Student: The target is FlaF, a flagellar biosynthesis regulator from Elioraea, possibly just one domain of it.

Target sequence: MTLNHGFILSSPEAFASTAERLLAAGDDLVARSKAFGDQQALWGEVLAAIAASGDTLPSALRDDLLRLAALVLEDLEEVEPDLALHVTVNRAMRDGLGEG

Starting nanobody, numbered sequentially along the chain: QVQLQESGGGLVQAGGSLRLSCAASGHTFSTQGTGWFRQAPGKEREFVGAINLEDGSTSYADSVKDRFTISRDNAKNTVYLEMNNLKPEDTAVYYCAASLMLSGPLRRASSYDYWGQGTQVTVSS

Modelled complex:
Amino acid sequence: MTLNHGFILSSPEAFASTAERLLAAGDDLVARSKAFGDQQALWGEVLAAIAASGDTLPSALRDDLLRLAALVLEDLEEVEPDLALHVTVNRAMRDGLGEG
Amino acid sequence: QVQLQESGGGLVQAGGSLRLSCAASGHTFSTQGTGWFRQAPGKEREFVGAINLEDGSTSYADSVKDRFTISRDNAKNTVYLEMNNLKPEDTAVYYCAASLMLSGPLRRASSYDYWGQGTQVTVSS
């Protein structure tokens, strides 16, 4: 995904590696907090990329990305974020970006 | 996360009807599409039909077109597959699946992020 898809396409690995860090953190509160911070930053960058794209992003993709970003960022404000949700969403992003 | 459970399968005579249900629980508001797939013994899983949960539009495999209908009940977070004029070749395990995204094609299994356990439909001749 680019504007040309550039910013988001720089890292299908970023979505996957953030998911892996969330899984690896387990009950380690410091690692968990850091991994969720990384997730928040990553999805903030998704929103920034959408905002920068103007009308050049296909509407179905723009709508999907806005919805997923809202889902992620709202869940991160919960007392106990849903780890499986973040992993599933990030893997969907890695697969969608990697497939083209 | 989202969990899906199929129900409504069983044994039915050729020409008969069944209605399958796909009940969703968990973060159900995050799913944007529901697809039905089926797998007969020794065959690969094949697309049956799908519904776009955003606008209600549906699509079907040619082999079931005009015989199968997908509908939904948003209050129950449930999607239905109504199967009419059933034929022995419709015998299969039926799976429902849910996607987080609509930008991928709903007839492709790889577009789906959550899958149910399946329900058996057997059509006797």

Where is the site?

Tutor: On the target's helices, from Ala60 to Leu71 and from around Ala84 to Leu97. Every structure and binding effect we discuss is computed, not measured.

Student: The first design edits the binder's Phe29 to Tyr and Leu102 to Tyr. Phe29, in CDR1, rests against target Leu71; Leu102, in CDR3, hydrogen-bonds through its backbone to target Asp64. What happens to affinity?

Tutor: It is predicted to fall sharply. No reliable pose emerges, so neither tyrosine can be singled out.

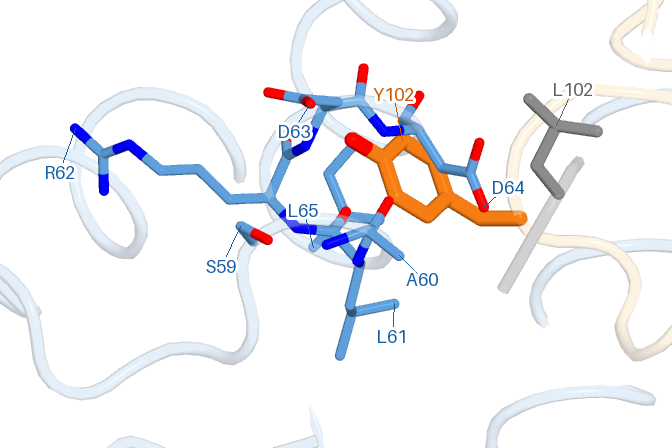
Leu102 to Tyr near target Asp64, overlaid on the earlier pose, with the old side chain gray, the new orange and target residues blue. The close-ups each come from a single predicted structure, whose polar contacts are dashed; the text goes by what most predictions agree on, which may be fewer bonds.

Student: Next come His27 to Tyr, Gln32 to Asp and Leu100 to Glu. His27 touches target Asp82 and Leu85, Gln32 hydrogen-bonds to Arg67, and Leu100 lies against Thr88 and Val89. Would skipping this mean missing a better binder?

Tutor: No, predicted binding collapses, with no dependable pose. Burying glutamate's charge where leucine sat could be costly.

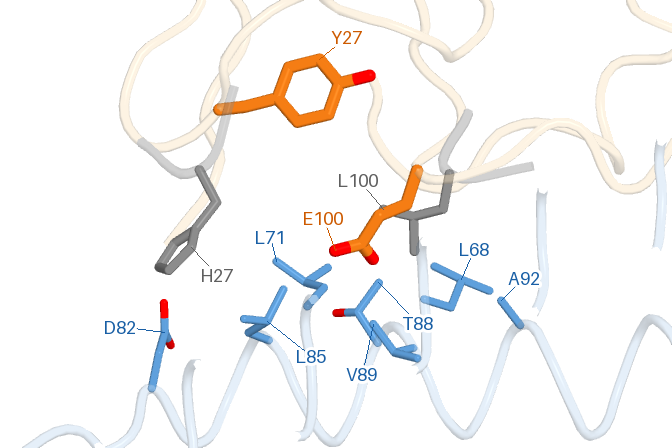
His27 to Tyr and Leu100 to Glu near target Asp82, Leu85, Thr88 and Val89, overlaid on the earlier pose.

Student: Do Leu100 to Asn and Arg108 to Asn weaken the binder? Leu100 touches target Thr88 and Val89, and Arg108 forms a salt bridge with Glu99.

Tutor: Yes, greatly in the model, which cannot place it confidently. Losing either the hydrophobic contact or the charge pair could explain that. The starting nanobody remains the best design so far.

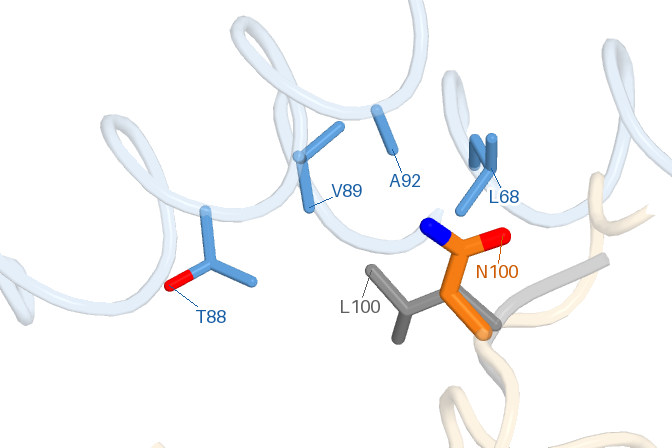
Leu100 to Asn near target Leu68, Thr88 and Val89, overlaid on the earlier pose.

Student: Do Gly104 to Ile and Arg107 to Gly reduce affinity? Neither CDR3 residue has a steady target contact.

Tutor: No, predicted affinity increases, and both edits carry forward. Ile104 settles against target Gly96, whose lack of a side chain may leave room for it; Gly107 makes no steady contact. Binder Leu100 and Gln1 gain hydrogen bonds to Arg67 and Ala84, while His27 loses its bond to Asp82 and contact with Leu85.

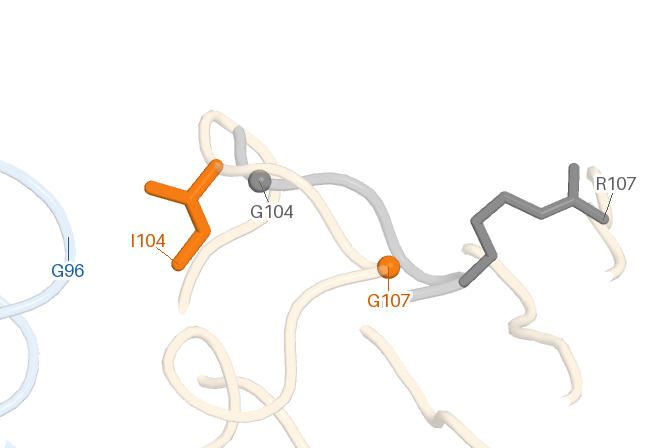
Gly104 to Ile and Arg107 to Gly, with target Gly96.

Student: What do Thr31 to Pro and Ile104 to Gly do? Thr31 has no steady contact, and Ile104 covers target Gly96.

Tutor: Predicted affinity plunges, leaving no trustworthy pose. The Gly96 contact may be missed, but the starting nanobody docks with Gly104, so proline may also distort CDR1.

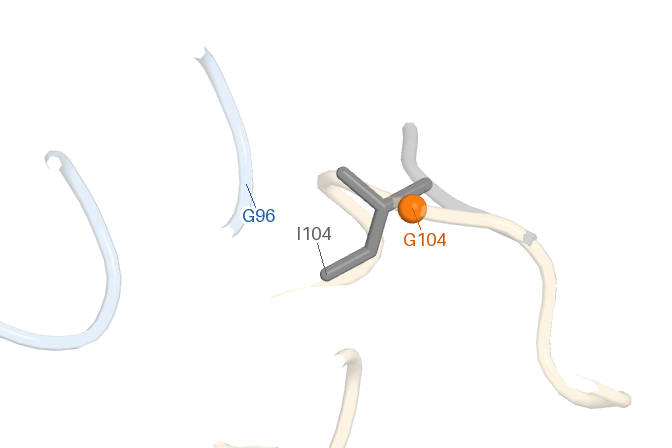
Ile104 to Gly near target Gly96, overlaid on the earlier pose.

Student: Ser30 only grazes target Arg67 and Leu71, and Leu102 bonds through its backbone to Asp64. Would I miss anything by skipping Ser30 to Ile with Leu102 to Ala?

Tutor: Yes, it is predicted to bind better and becomes the best design so far. Ile30 packs against Leu71, a plausible hydrophobic gain, and its backbone hydrogen-bonds to Arg67. Ala102 keeps the Asp64 bond, which evidently needs no large side chain.

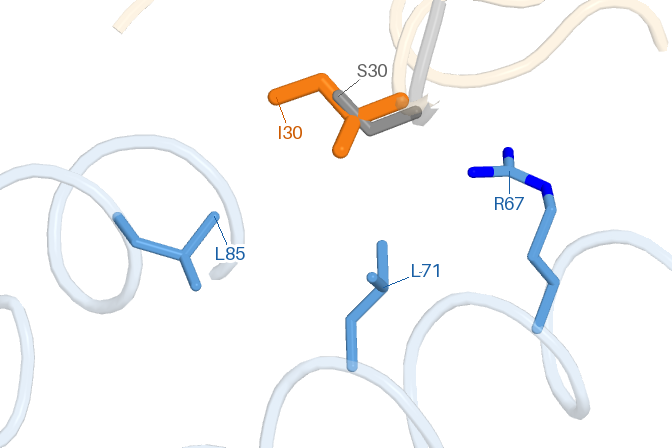
Ser30 to Ile, with target Arg67, Leu71 and Leu85.

Student: Do Gly33 to Ala, Ser110 to Gly and Ser111 to Ala weaken binding? Only Ser110 reaches the target, brushing Asp95.

Tutor: No, modelled binding strengthens, and all three are kept. Gly110 skims Asp95 and Gly96, and neither alanine makes a steady contact, so the contacts don't explain the gain.

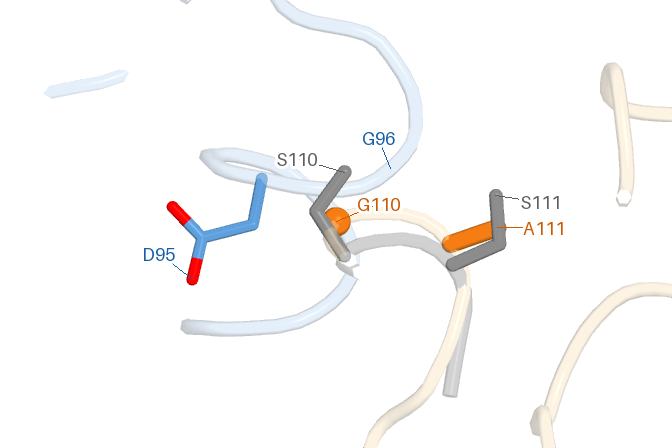
Ser110 to Gly and Ser111 to Ala, with target Asp95 and Gly96.

Student: Binder Asp113 sits against target Ala92, and Tyr114 against Thr88. Do Asp113 to Tyr and Tyr114 to Ala reduce affinity?

Tutor: Yes, predicted affinity drops steeply. Tyr113 meets Thr88, but Ala114 loses touch. Ile30 loses Arg67 and Leu71, and Leu100 replaces Met101 against Ala92. Moving the aromatic ring one position seems to unsettle both loops.

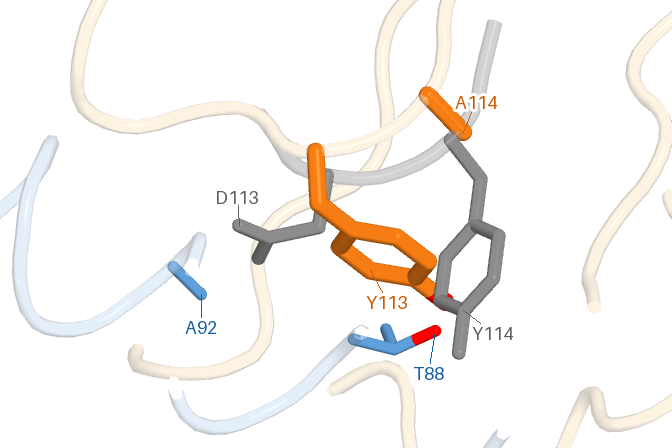
Asp113 to Tyr and Tyr114 to Ala, with target Thr88 and Ala92.

Student: What about Gly110 to Glu with Asp113 to Arg? Gly110 skims target Asp95 and Gly96, and Asp113 touches Ala92.

Tutor: Predicted binding is far weaker, without a credible pose. Glutamate might repel Asp95, or arginine might fit poorly beside Ala92.

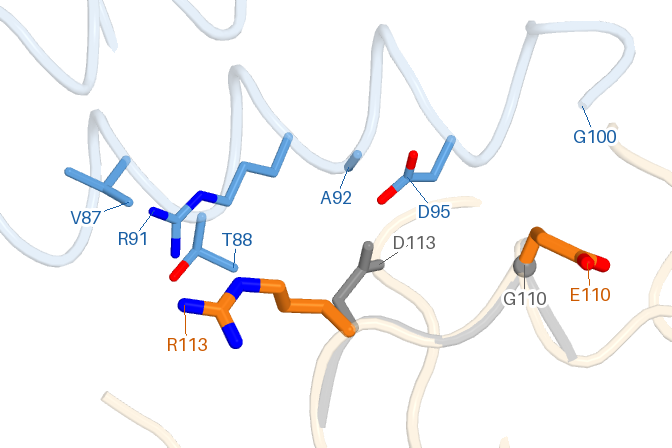
Gly110 to Glu and Asp113 to Arg near target Arg91, Ala92 and Asp95, overlaid on the earlier pose.

Student: Now Thr31 to Leu, Ala102 to Gln and Asp113 to Ala. Thr31 has no steady partner, Ala102 bonds to target Asp64, and Asp113 touches Ala92. Would dropping this cost me a better binder?

Tutor: No, computed binding declines. The pose shifts: Ala113 meets Thr88, Leu100 trades Thr88 for Leu85, and Ile30 loses its Arg67 bond. Gln102 keeps the backbone bond and Leu31 stays unengaged. The shift may be the cost, though which edit causes it is unclear.

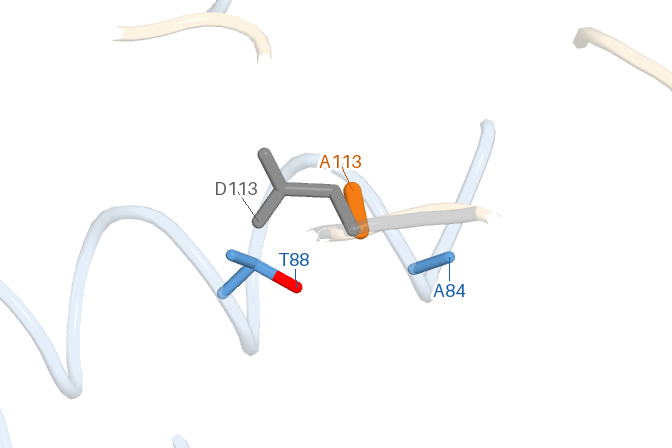
Asp113 to Ala, with target Ala84 and Thr88 and the old binder overlaid on the new pose.

Student: Ser103 nestles against target Ala60 and Leu61, hydrogen-bonding to Asp64 by both backbone and side chain, while Gly110 skims Asp95 and Gly96. Do Ser103 to Arg and Gly110 to Gln make a weaker binder?

Tutor: Yes, much weaker by prediction, with no convincing pose. Arginine could pair with aspartate, but may be too bulky for serine's niche. Gln110 could also contribute.

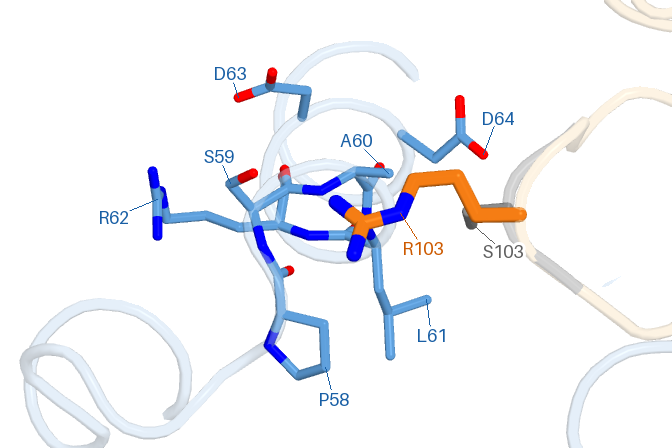
Ser103 to Arg near target Ala60, Leu61 and Asp64, overlaid on the earlier pose.

Student: Do Ala102 to Gly and Tyr114 to Asn reduce affinity? They replace residues touching target Asp64 and Thr88, respectively.

Tutor: Yes, the predicted loss is large. Gly102 keeps the backbone bond, but Asn114 leaves Thr88, and Leu100 again replaces Met101 against Ala92. Losing tyrosine's ring is the likelier cause.

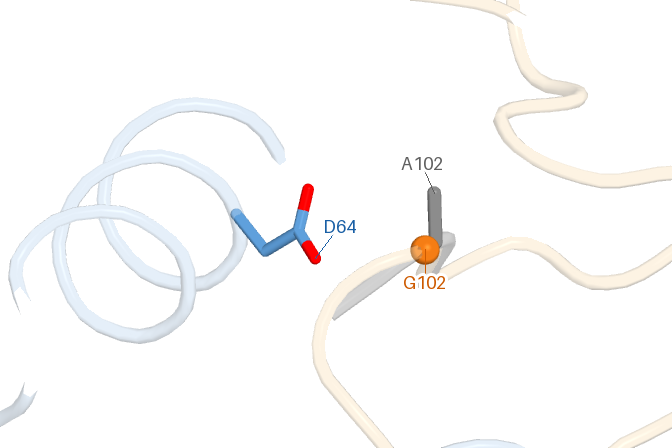
Ala102 to Gly, with target Asp64.

Student: What do Ile30 to Trp and Leu100 to Val do? Both old residues bond through their backbones to target Arg67; Ile30 also touches Leu71, and Leu100 touches Thr88 and Val89.

Tutor: They lower predicted affinity. Trp30 lies against Asp82, Ala84 and Leu85 instead. Val100 keeps the Arg67 bond and touches Leu68, but loses Thr88 and Val89. Both remain hydrophobic, so size and shape probably matter too.

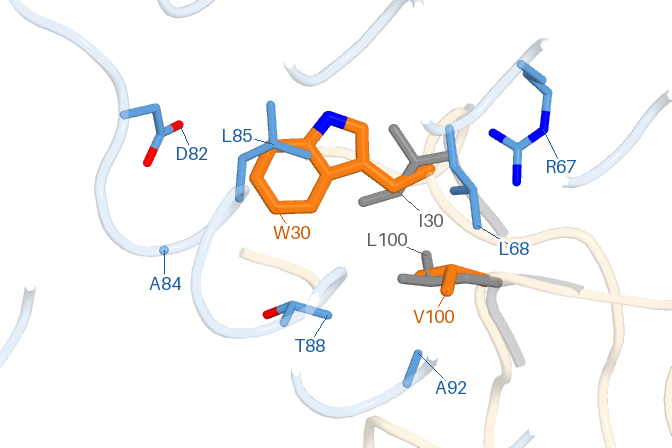
Ile30 to Trp and Leu100 to Val, with target Arg67, Leu68, Asp82, Ala84, Leu85 and Thr88.

Student: Would I miss a better binder by omitting Gly110 to Glu with Tyr114 to Asn? Gly110 skims target Asp95 and Gly96, and Tyr114 rests on Thr88.

Tutor: No, modelled binding falls heavily. Glu110 still just brushes its neighbors, Asn114 hardly reaches Thr88, and Ile30 loses Leu71. Met101 loses Ala92, as with each replacement of Tyr114, suggesting that the tyrosine helps position CDR3.

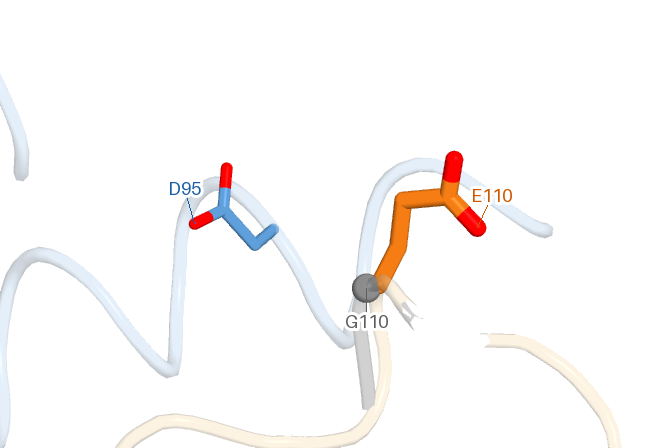
Gly110 to Glu, with target Asp95.

Student: Phe29 now only grazes target Leu71, and Ala109 has no steady contact. Do Phe29 to Asn and Ala109 to Glu weaken binding?

Tutor: No, it is predicted to strengthen, making this the best design so far. Neither new residue steadily touches the target. Polar side chains may suit these positions, but the contacts offer no explanation.

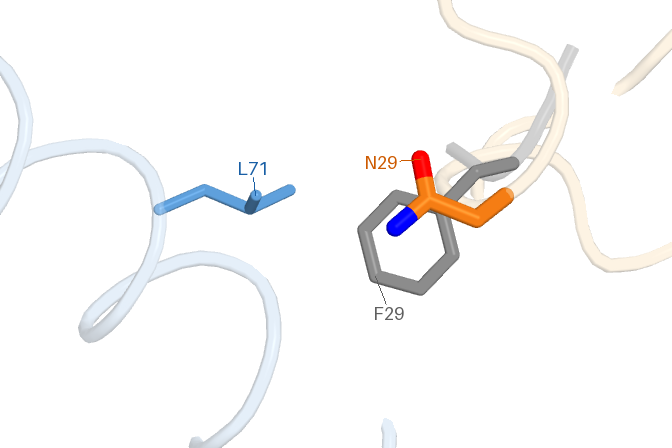
Phe29 to Asn, with target Leu71.

Student: Arg108 now hydrogen-bonds to the backbone of target Asp95 and Gly96, which Gly110 skims. Do Arg108 to Ser and Gly110 to Ser reduce affinity?

Tutor: Yes, predicted affinity decreases. Ser108 loses those bonds, probably being too short, Ser110 only brushes Asp95, and Met101 loses contact with Leu97.

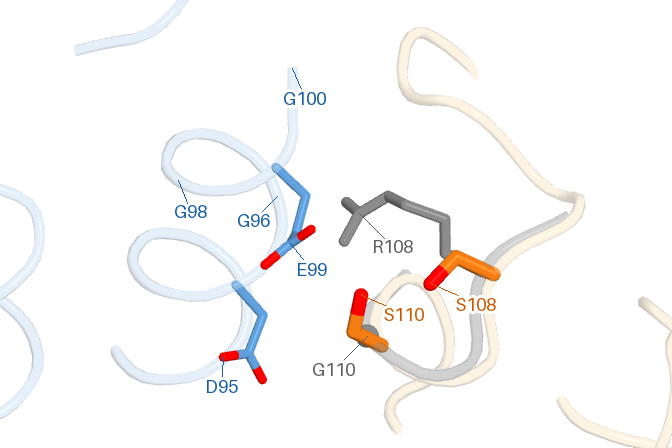
Arg108 to Ser and Gly110 to Ser, with target Asp95, Gly96 and Glu99.

Student: Which design is best overall?

Tutor: The one that adds Asn29 and Glu109 to Ile30, Ala33, Ala102, Ile104, Gly107, Gly110 and Ala111. It has a confidently modelled interface and is predicted to bind far better than the start.

Its sequence: QVQLQESGGGLVQAGGSLRLSCAASGHTNITQATGWFRQAPGKEREFVGAINLEDGSTSYADSVKDRFTISRDNAKNTVYLEMNNLKPEDTAVYYCAASLMASIPLGREGAYDYWGQGTQVTVSS

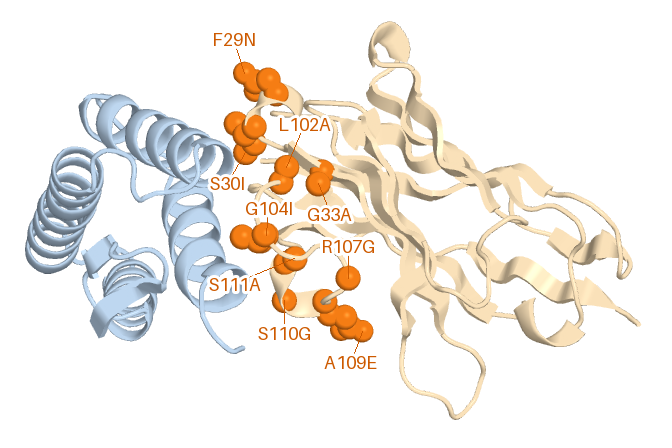
The final complex, with the target pale blue, the binder pale orange and side chains differing from the start as orange spheres.

Student: What does this target want from a binder?

Tutor: The predictions favor medium-sized hydrophobic side chains against its helices: binder Ile30 on Leu71, Leu100 on Leu68, Thr88 and Val89, Met101 on Leu68, Ala92 and Leu97, and Ile104 on Gly96. They also favor Tyr114's ring on Thr88 and Asp113 beside Ala92.

Hydrogen bonds complete the interface. The backbones of binder residues 30 and 100 hold target Arg67, small Ala102 and Ser103 hold Asp64, and long Arg108 reaches the backbone of Asp95 and Gly96.

The predictions argue against polar or shorter residues at binder position 100, bulk at 103, tryptophan at 30, proline at 31, and replacing Arg108, Asp113 or Tyr114, and they lean toward glycine at 110. Since every design combines edits, each single-position preference remains an inference.